Client: The target is dynein light chain roadblock from Schizophora: MNRILEKVIHQNGTIVDRILSEHTIGYVVSDNTANAVAETSFDNTSAQAILKHLHGLLVSTCQSVVRDIDPSNKLCFMRLGTRKFEYLVAPEEYFTITVVQ

The starting minibinder is: MSRKEEAIEALKQFSKEDKRKIKKALIKYLPEFIKALREVLKDEGADEDLSDGSVWIIAYVKNFDKDKAKAFALMFDLEEDEAIEAYEKVFED

Predicted complex (target, then binder):
Amino acid sequence: MNRILEKVIHQNGTIVDRILSEHTIGYVVSDNTANAVAETSFDNTSAQAILKHLHGLLVSTCQSVVRDIDPSNKLCFMRLGTRKFEYLVAPEEYFTITVVQ
Amino acid sequence: MSRKEEAIEALKQFSKEDKRKIKKALIKYLPEFIKALREVLKDEGADEDLSDGSVWIIAYVKNFDKDKAKAFALMFDLEEDEAIEAYEKVFED
């Protein structure tokens, strides 16, 4: 686990237990400034899909909703469930982490 | 309690004014949510059918009066117009 992932985990104590879960299939850490994958356990194709569609579309839409409801509030964590997986997403200032379970 | 029921209960915890803001925001962004969810499901190789309640979102927000997150949930059980109707039912007083 690299220092970027450790730092984000430390700042989101609740998410640490979920990231370290034995049920974790994989993870993606994206660099918000570069809009690029910084660290991942997946192959490049899967990581790029999470960057583009999950971080780039879904998370950004959810952040917009939170800001429209209350501009003084902030999205700290998001859970997305599908039939196949659960995505645990922690959007931070410089990085966004997704853990797939 | 099902994840769908958990999401509905989270939405009911908001004040009347907050509920109106949430409803407006959800309706405004619903097409973007549906588009994004369909892309994620396509990436999974899954059925893009949102009508069976198997797709759910719970968002946690910062709140000084509570833990670091205050959950609100979006449900995408159905097509866009049916999802709007379901959200309006949840936000009735």

Consultant: Every structure and outcome here is computed, and none has been confirmed by experiment.

Client: The first variant makes the binder edits V40F, D52E and I58V. On the target, Val40 touches His53 and Tyr87, Asp52 pairs with Arg83, and Ile58 bonds backbone to backbone with Arg79.

Consultant: It ranks worse, so the starting design is still the current lead. Phe40 reaches more of the target, including Leu54, Leu58 and Leu80, but the binder's Leu41 and Glu44 lose interactions with target Thr82. The other edits preserve their contacts. The ring may be too bulky, though it isn't tested alone.

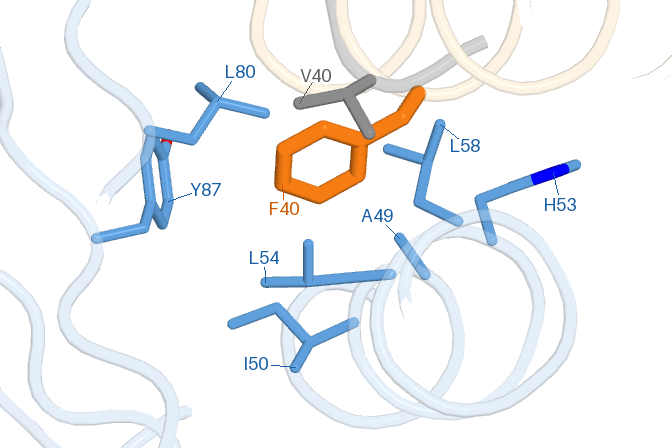
V40F near target His53, Leu54, Leu58, Leu80 and Tyr87, with the old side chain gray, the new one orange and target residues blue. These views use one predicted model apiece and draw its polar contacts as dashes; the text follows the consensus of the predictions, so the two can differ.

Client: What about E6R, D43E and Y60W? Glu6 has no regular partner, Asp43 hydrogen-bonds to target His53, and Tyr60 lies against target Phe77 and Arg79, with backbone bonds to Cys76 and Phe77.

Consultant: This ranks far worse, with no reliable placement on the target. Tryptophan might crowd the paired strands, but the other edits could also be responsible.

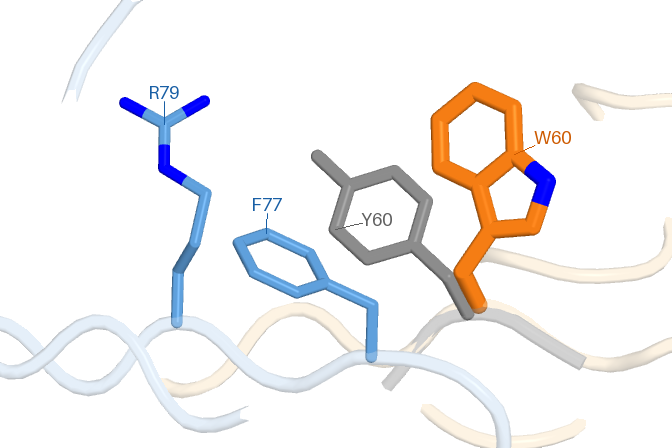
Y60W with target Phe77 and Arg79.

Client: And D52E, Y60F and K62Y? Besides those Asp52 and Tyr60 contacts, this involves Lys62, whose backbone bonds to target Asn73 and Lys74.

Consultant: The complex becomes uncertain and ranks far worse. Two edits fall where the binder's strand meets the target's, so disturbed pairing is plausible.

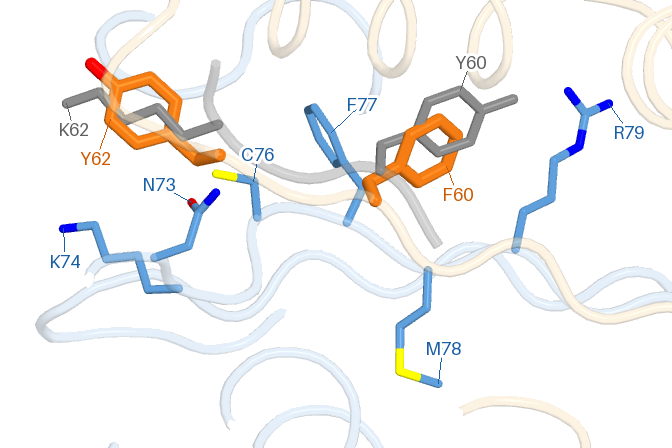
Y60F and K62Y along target Asn73, Lys74, Cys76, Phe77 and Arg79.

Client: How does Y29F do? In the binder's second helix, Tyr29 covers target Thr61, Ser64, Val65 and Asp68, and hydrogen-bonds to the last.

Consultant: The ranking is about the same, and the edit isn't kept. Phenylalanine retains the packing without the hydrogen bond, suggesting the hydroxyl is dispensable.

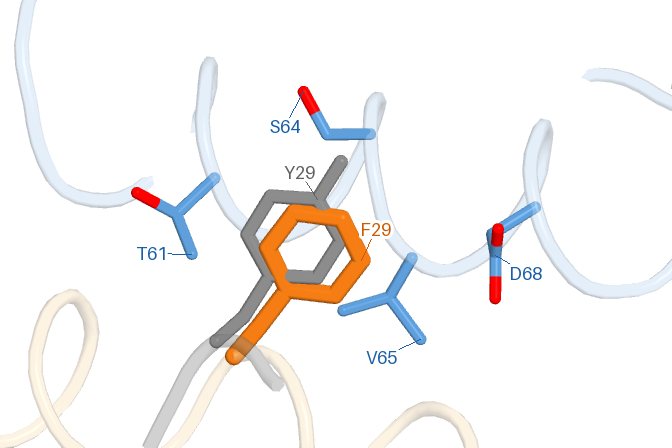
Y29F with target Thr61, Ser64, Val65 and Asp68.

Client: One turn along, Phe33 rests on target Leu58, Thr61, Cys62 and Val65. What does F33E do?

Consultant: It ranks far worse, and no dependable complex emerges. Burying a short, negatively charged side chain against this largely nonpolar patch is probably costly.

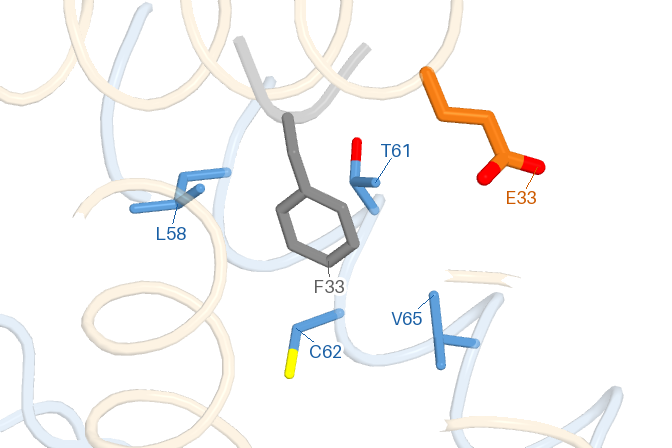
F33E overlaid on the lead's pose, with target Leu58, Thr61, Cys62 and Val65.

Client: What about Y60M alone, replacing the ring beside target Phe77 and Arg79?

Consultant: That one edit ranks far worse and leaves the binder's position unresolved. Methionine could make the same backbone bonds, so I infer that tyrosine's side chain matters, perhaps through its shape and hydroxyl together.

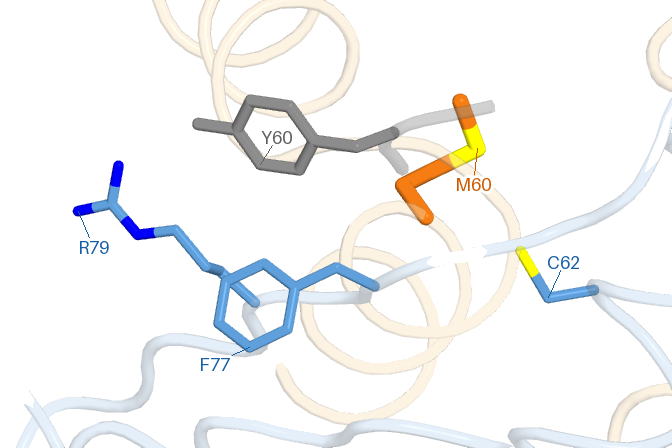
Y60M overlaid on the lead's pose, with target Cys62, Phe77 and Arg79.

Client: Take L26F, Y29N and L37Q. Leu26 grazes target Val65, Tyr29 lies along that same target helix, and Leu37 meets target Leu58 and Leu80.

Consultant: Together they rank far worse, without a trustworthy pose. Swapping two packing residues for polar amides likely weakens the helix's hydrophobic face.

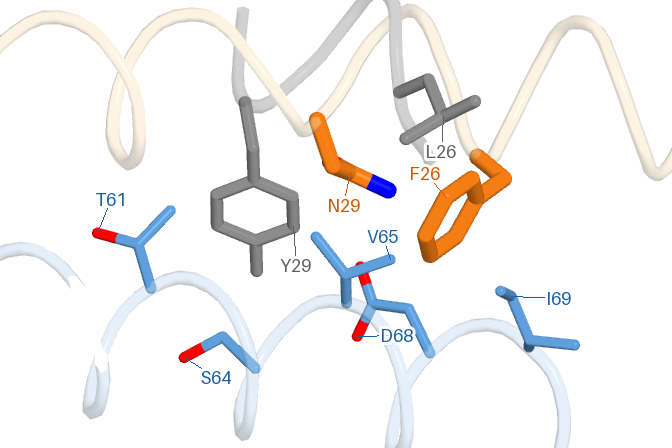
Y29N and L26F overlaid on the lead's pose, with target Thr61, Val65, Asp68 and Ile69.

Client: Suppose L26F comes with S54D and V55K? In a binder loop, Ser54 touches target Arg83 and Val55 brushes target Leu80 and Gly81.

Consultant: Again the result ranks far worse, with no clear docking. Two new charges might disrupt the loop, but L26F, shared with the previous variant, is also a suspect.

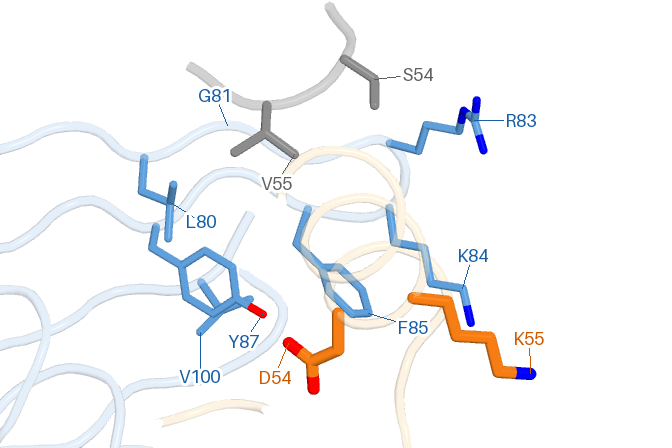
S54D and V55K overlaid on the lead's pose, with target Leu80, Gly81 and Arg83.

Client: What happens with V40I, at the valine touching target His53 and Tyr87?

Consultant: It ranks better and becomes the current lead. Ile40 keeps both contacts and adds target Leu54, Leu58 and Leu80. One extra carbon seems to fill this hydrophobic pocket without the losses at Thr82 seen in the phenylalanine variant.

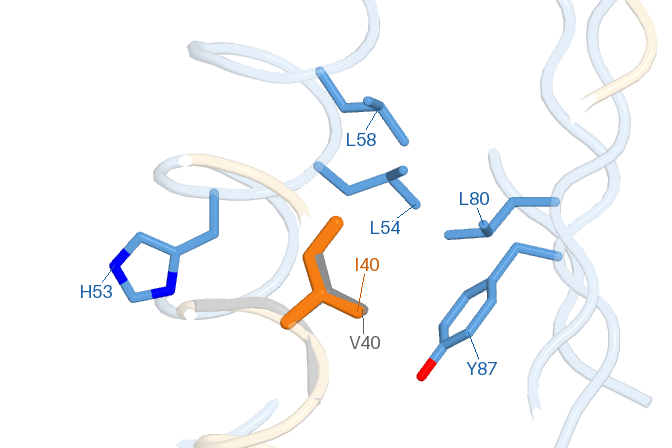
V40I among target His53, Leu54, Leu58, Leu80 and Tyr87.

Client: On that lead, how do E39S, I40M and I57W fare? Glu39 touches target His53, Ile40 occupies the pocket, and Ile57 meets target Leu58 and Met78.

Consultant: They rank far worse, and the prediction settles on no firm arrangement. Tryptophan may be too large between the chains, or methionine may fit the pocket poorly.

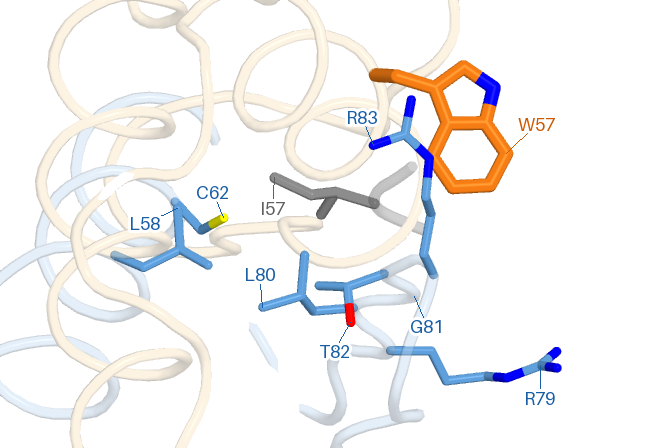
I57W overlaid on the lead's pose, with target Leu58, Cys62 and Leu80.

Client: What about F72Y? In this lead, Phe72 on the binder's second strand has no consistent target contact.

Consultant: The ranking hardly moves, so the lead stands. Tyr72 reaches target Ile69, but that contact apparently adds little.

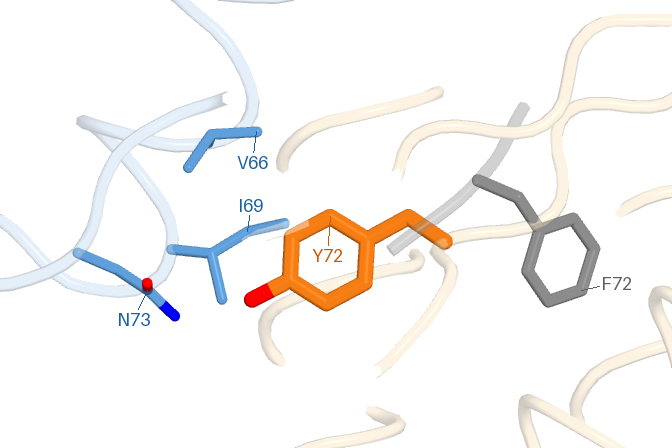
F72Y with target Val66, Ile69 and Asn73.

Client: And I22V, where the binder's isoleucine leans on target Ile69?

Consultant: That ranks level with the lead and isn't adopted. Valine still touches Ile69, so the extra carbon seems unnecessary here.

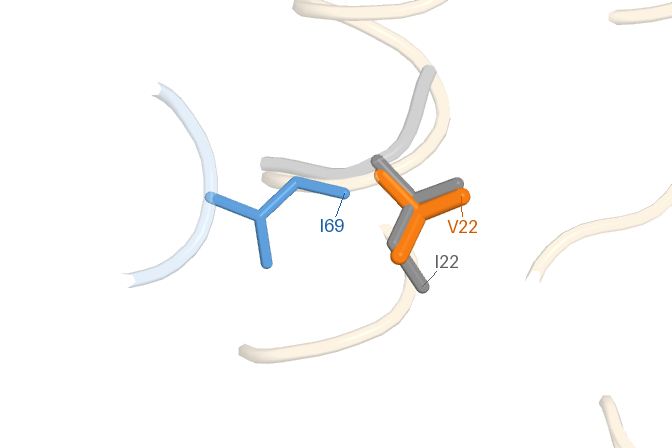
I22V beside target Ile69.

Client: Consider F33K, L41N and V55Y. Phe33 covers the patch around target Leu58, Leu41 touches target Thr82, and Val55 skims target Leu80 through Thr82.

Consultant: No real change in rank, and the lead stays. Lys33 only grazes the patch, Asn41 loses its contact, and Tyr55 remains marginal. New interactions, including binder Glu48 with target Arg83, may compensate. Lysine's long, flexible chain might also keep its charge exposed more easily than glutamate could.

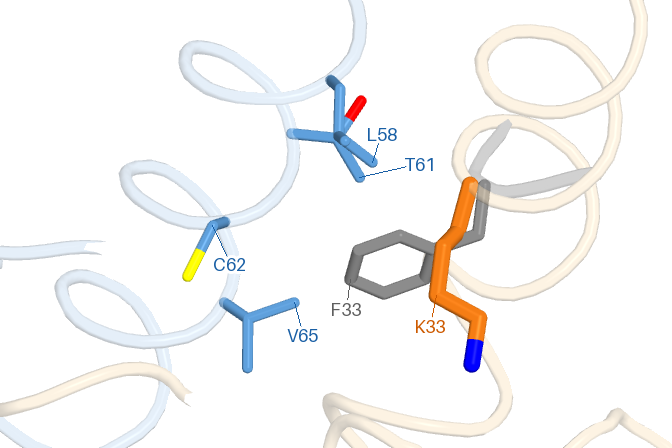
F33K with target Leu58, Thr61, Cys62 and Val65.

Client: What does A46E do? This loop alanine just reaches target Lys84.

Consultant: It ranks about the same and is set aside. Glu46 contacts Lys84 and forms a salt bridge with target Arg83, but such pairs often gain little when water competes for the charges.

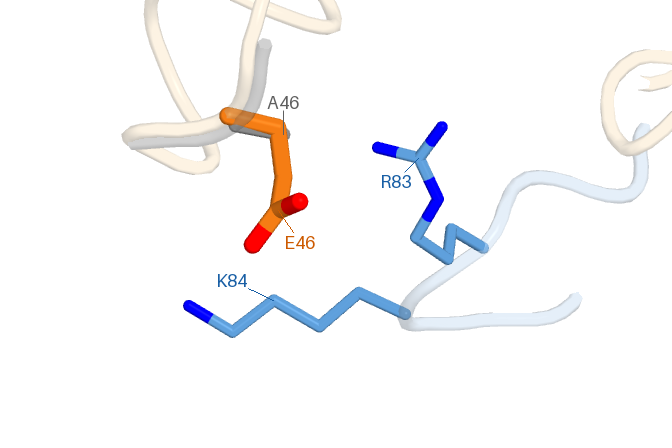
A46E with target Arg83 and Lys84.

Client: How about E6L, in the first helix, where Glu6 now faintly touches target Arg79?

Consultant: The lead holds, with this variant ranking alongside it. Leu6 finds no lasting partner, suggesting a peripheral position.

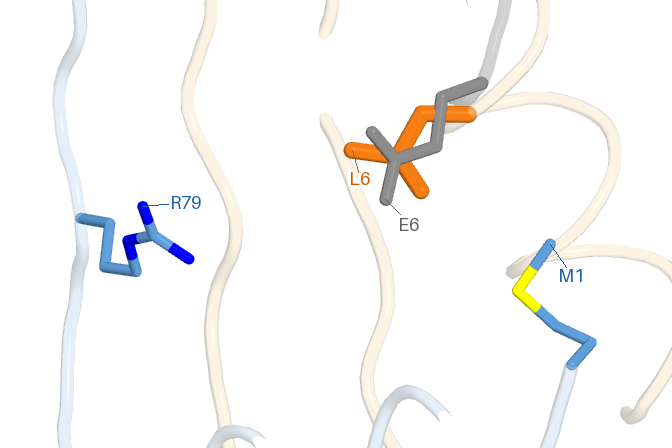
E6L with target Met1 and Arg79.

Client: Now K28P, E32R and E39L. Lys28 forms a salt bridge with target Asp68, Glu32 touches target Thr61, and Glu39 touches target His53.

Consultant: The rank is essentially unchanged, and none is kept. Arg32 and Leu39 retain their contacts, while Pro28 loses the bridge, which appears expendable in this combination. The contacts don't explain why the helix tolerates proline.

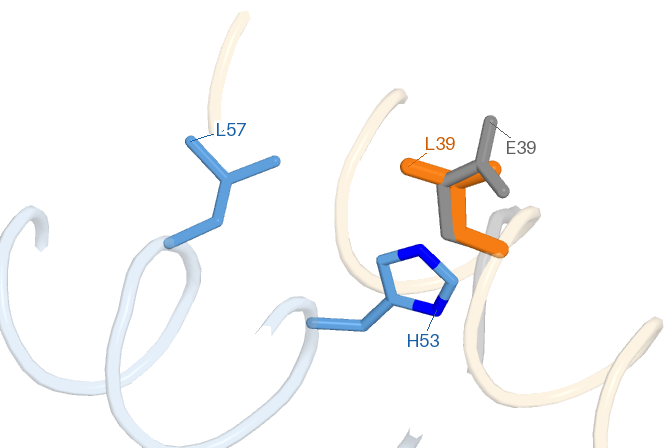
E39L with target His53 and Leu57.

Client: What of F33L, L50A and W56Y? Phe33 sits on its nonpolar patch, Leu50 has no stable target contact, and Trp56 lies against target Arg79, Gly81 and Glu86, with a backbone bond to Gly81.

Consultant: This ranks better, and all three edits join the current lead. Tyr56 keeps the backbone bond and adds a hydrogen bond to Glu86. Leu33 touches only target Thr61 and Ala50 has no steady partner, while binder Ile57 and Leu74 now reach target Cys62. Binder Tyr29 loses its hydrogen bond. The new bond or the repacking could explain the gain, but no edit is isolated.

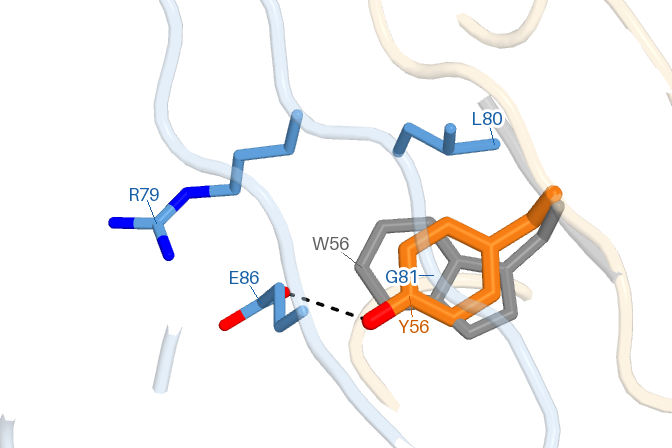
W56Y with target Arg79, Leu80, Gly81 and Glu86.

Client: From there, K21Y, V61K and K62D? Lys21 grazes target Ile69, Val61 meets target Val66 and Asn73, and Lys62 makes backbone bonds to target Asn73 and Lys74.

Consultant: The variant ranks far worse, and its placement is unreliable. A charge against Val66 is one plausible cause, though the edits can't be separated.

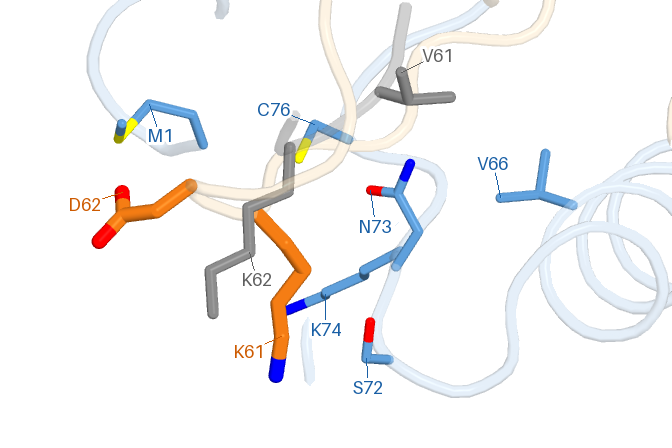
V61K and K62D overlaid on the lead's pose, with target Val66, Asn73, Lys74 and Cys76.

Client: And A25H, Y56H and L74R? Ala25 touches target Ile69, Tyr56 bonds to target Gly81 and Glu86, and Leu74 contacts target Cys62.

Consultant: These rank far worse, giving no convincing complex. Larger polar residues at 25 and 74 may disrupt close packing, and His56 may not reach Glu86.

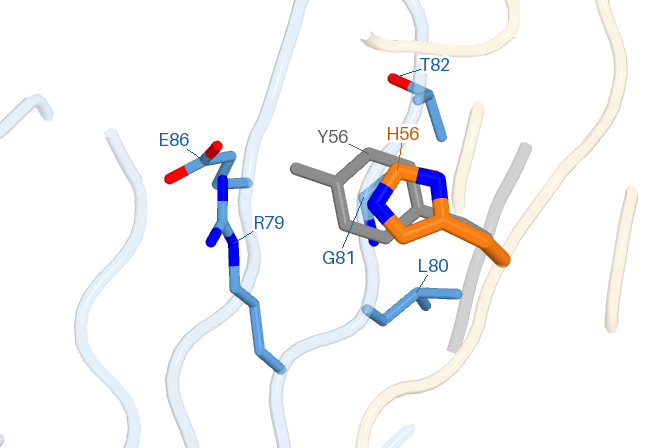
Y56H with target Arg79, Gly81, Thr82 and Glu86.

Client: Which design is best overall?

Consultant: The one with F33L, V40I, L50A and W56Y, which ranks far better than the start and has a confidently predicted interface: MSRKEEAIEALKQFSKEDKRKIKKALIKYLPELIKALREILKDEGADEDASDGSVYIIAYVKNFDKDKAKAFALMFDLEEDEAIEAYEKVFED

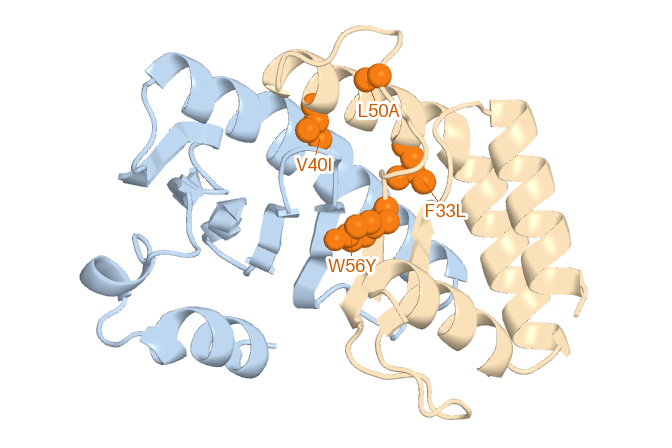
The final complex, with the target pale blue, the binder pale orange and the side chains changed from the start as orange spheres.

Client: So what does this target want from a binder?

Consultant: The predictions favor a helix with a hydrophobic face beside a strand that pairs with the target's. On the binder's helix, the clearest preference is isoleucine at 40, filling the pocket of target Leu54, Leu58, Leu80 and Tyr87. The best design also has an aromatic ring at 29, leucines at 33 and 37, and Asp43 and Glu44 hydrogen-bonding to target His53, Thr82 and Tyr87.

Binder residues 56 to 62 make backbone bonds along target Asn73 to Gly81. There the predictions favor keeping Tyr60 and, less certainly, Tyr56 and medium-sized nonpolar residues at 57 and 61.

They argue against glutamate at 33 and methionine at 60. Combined edits also suggest avoiding oversized side chains at 40 and 57, and polar ones at packed sites such as 37, 61 and 74. An added salt bridge at the rim brings little predicted benefit.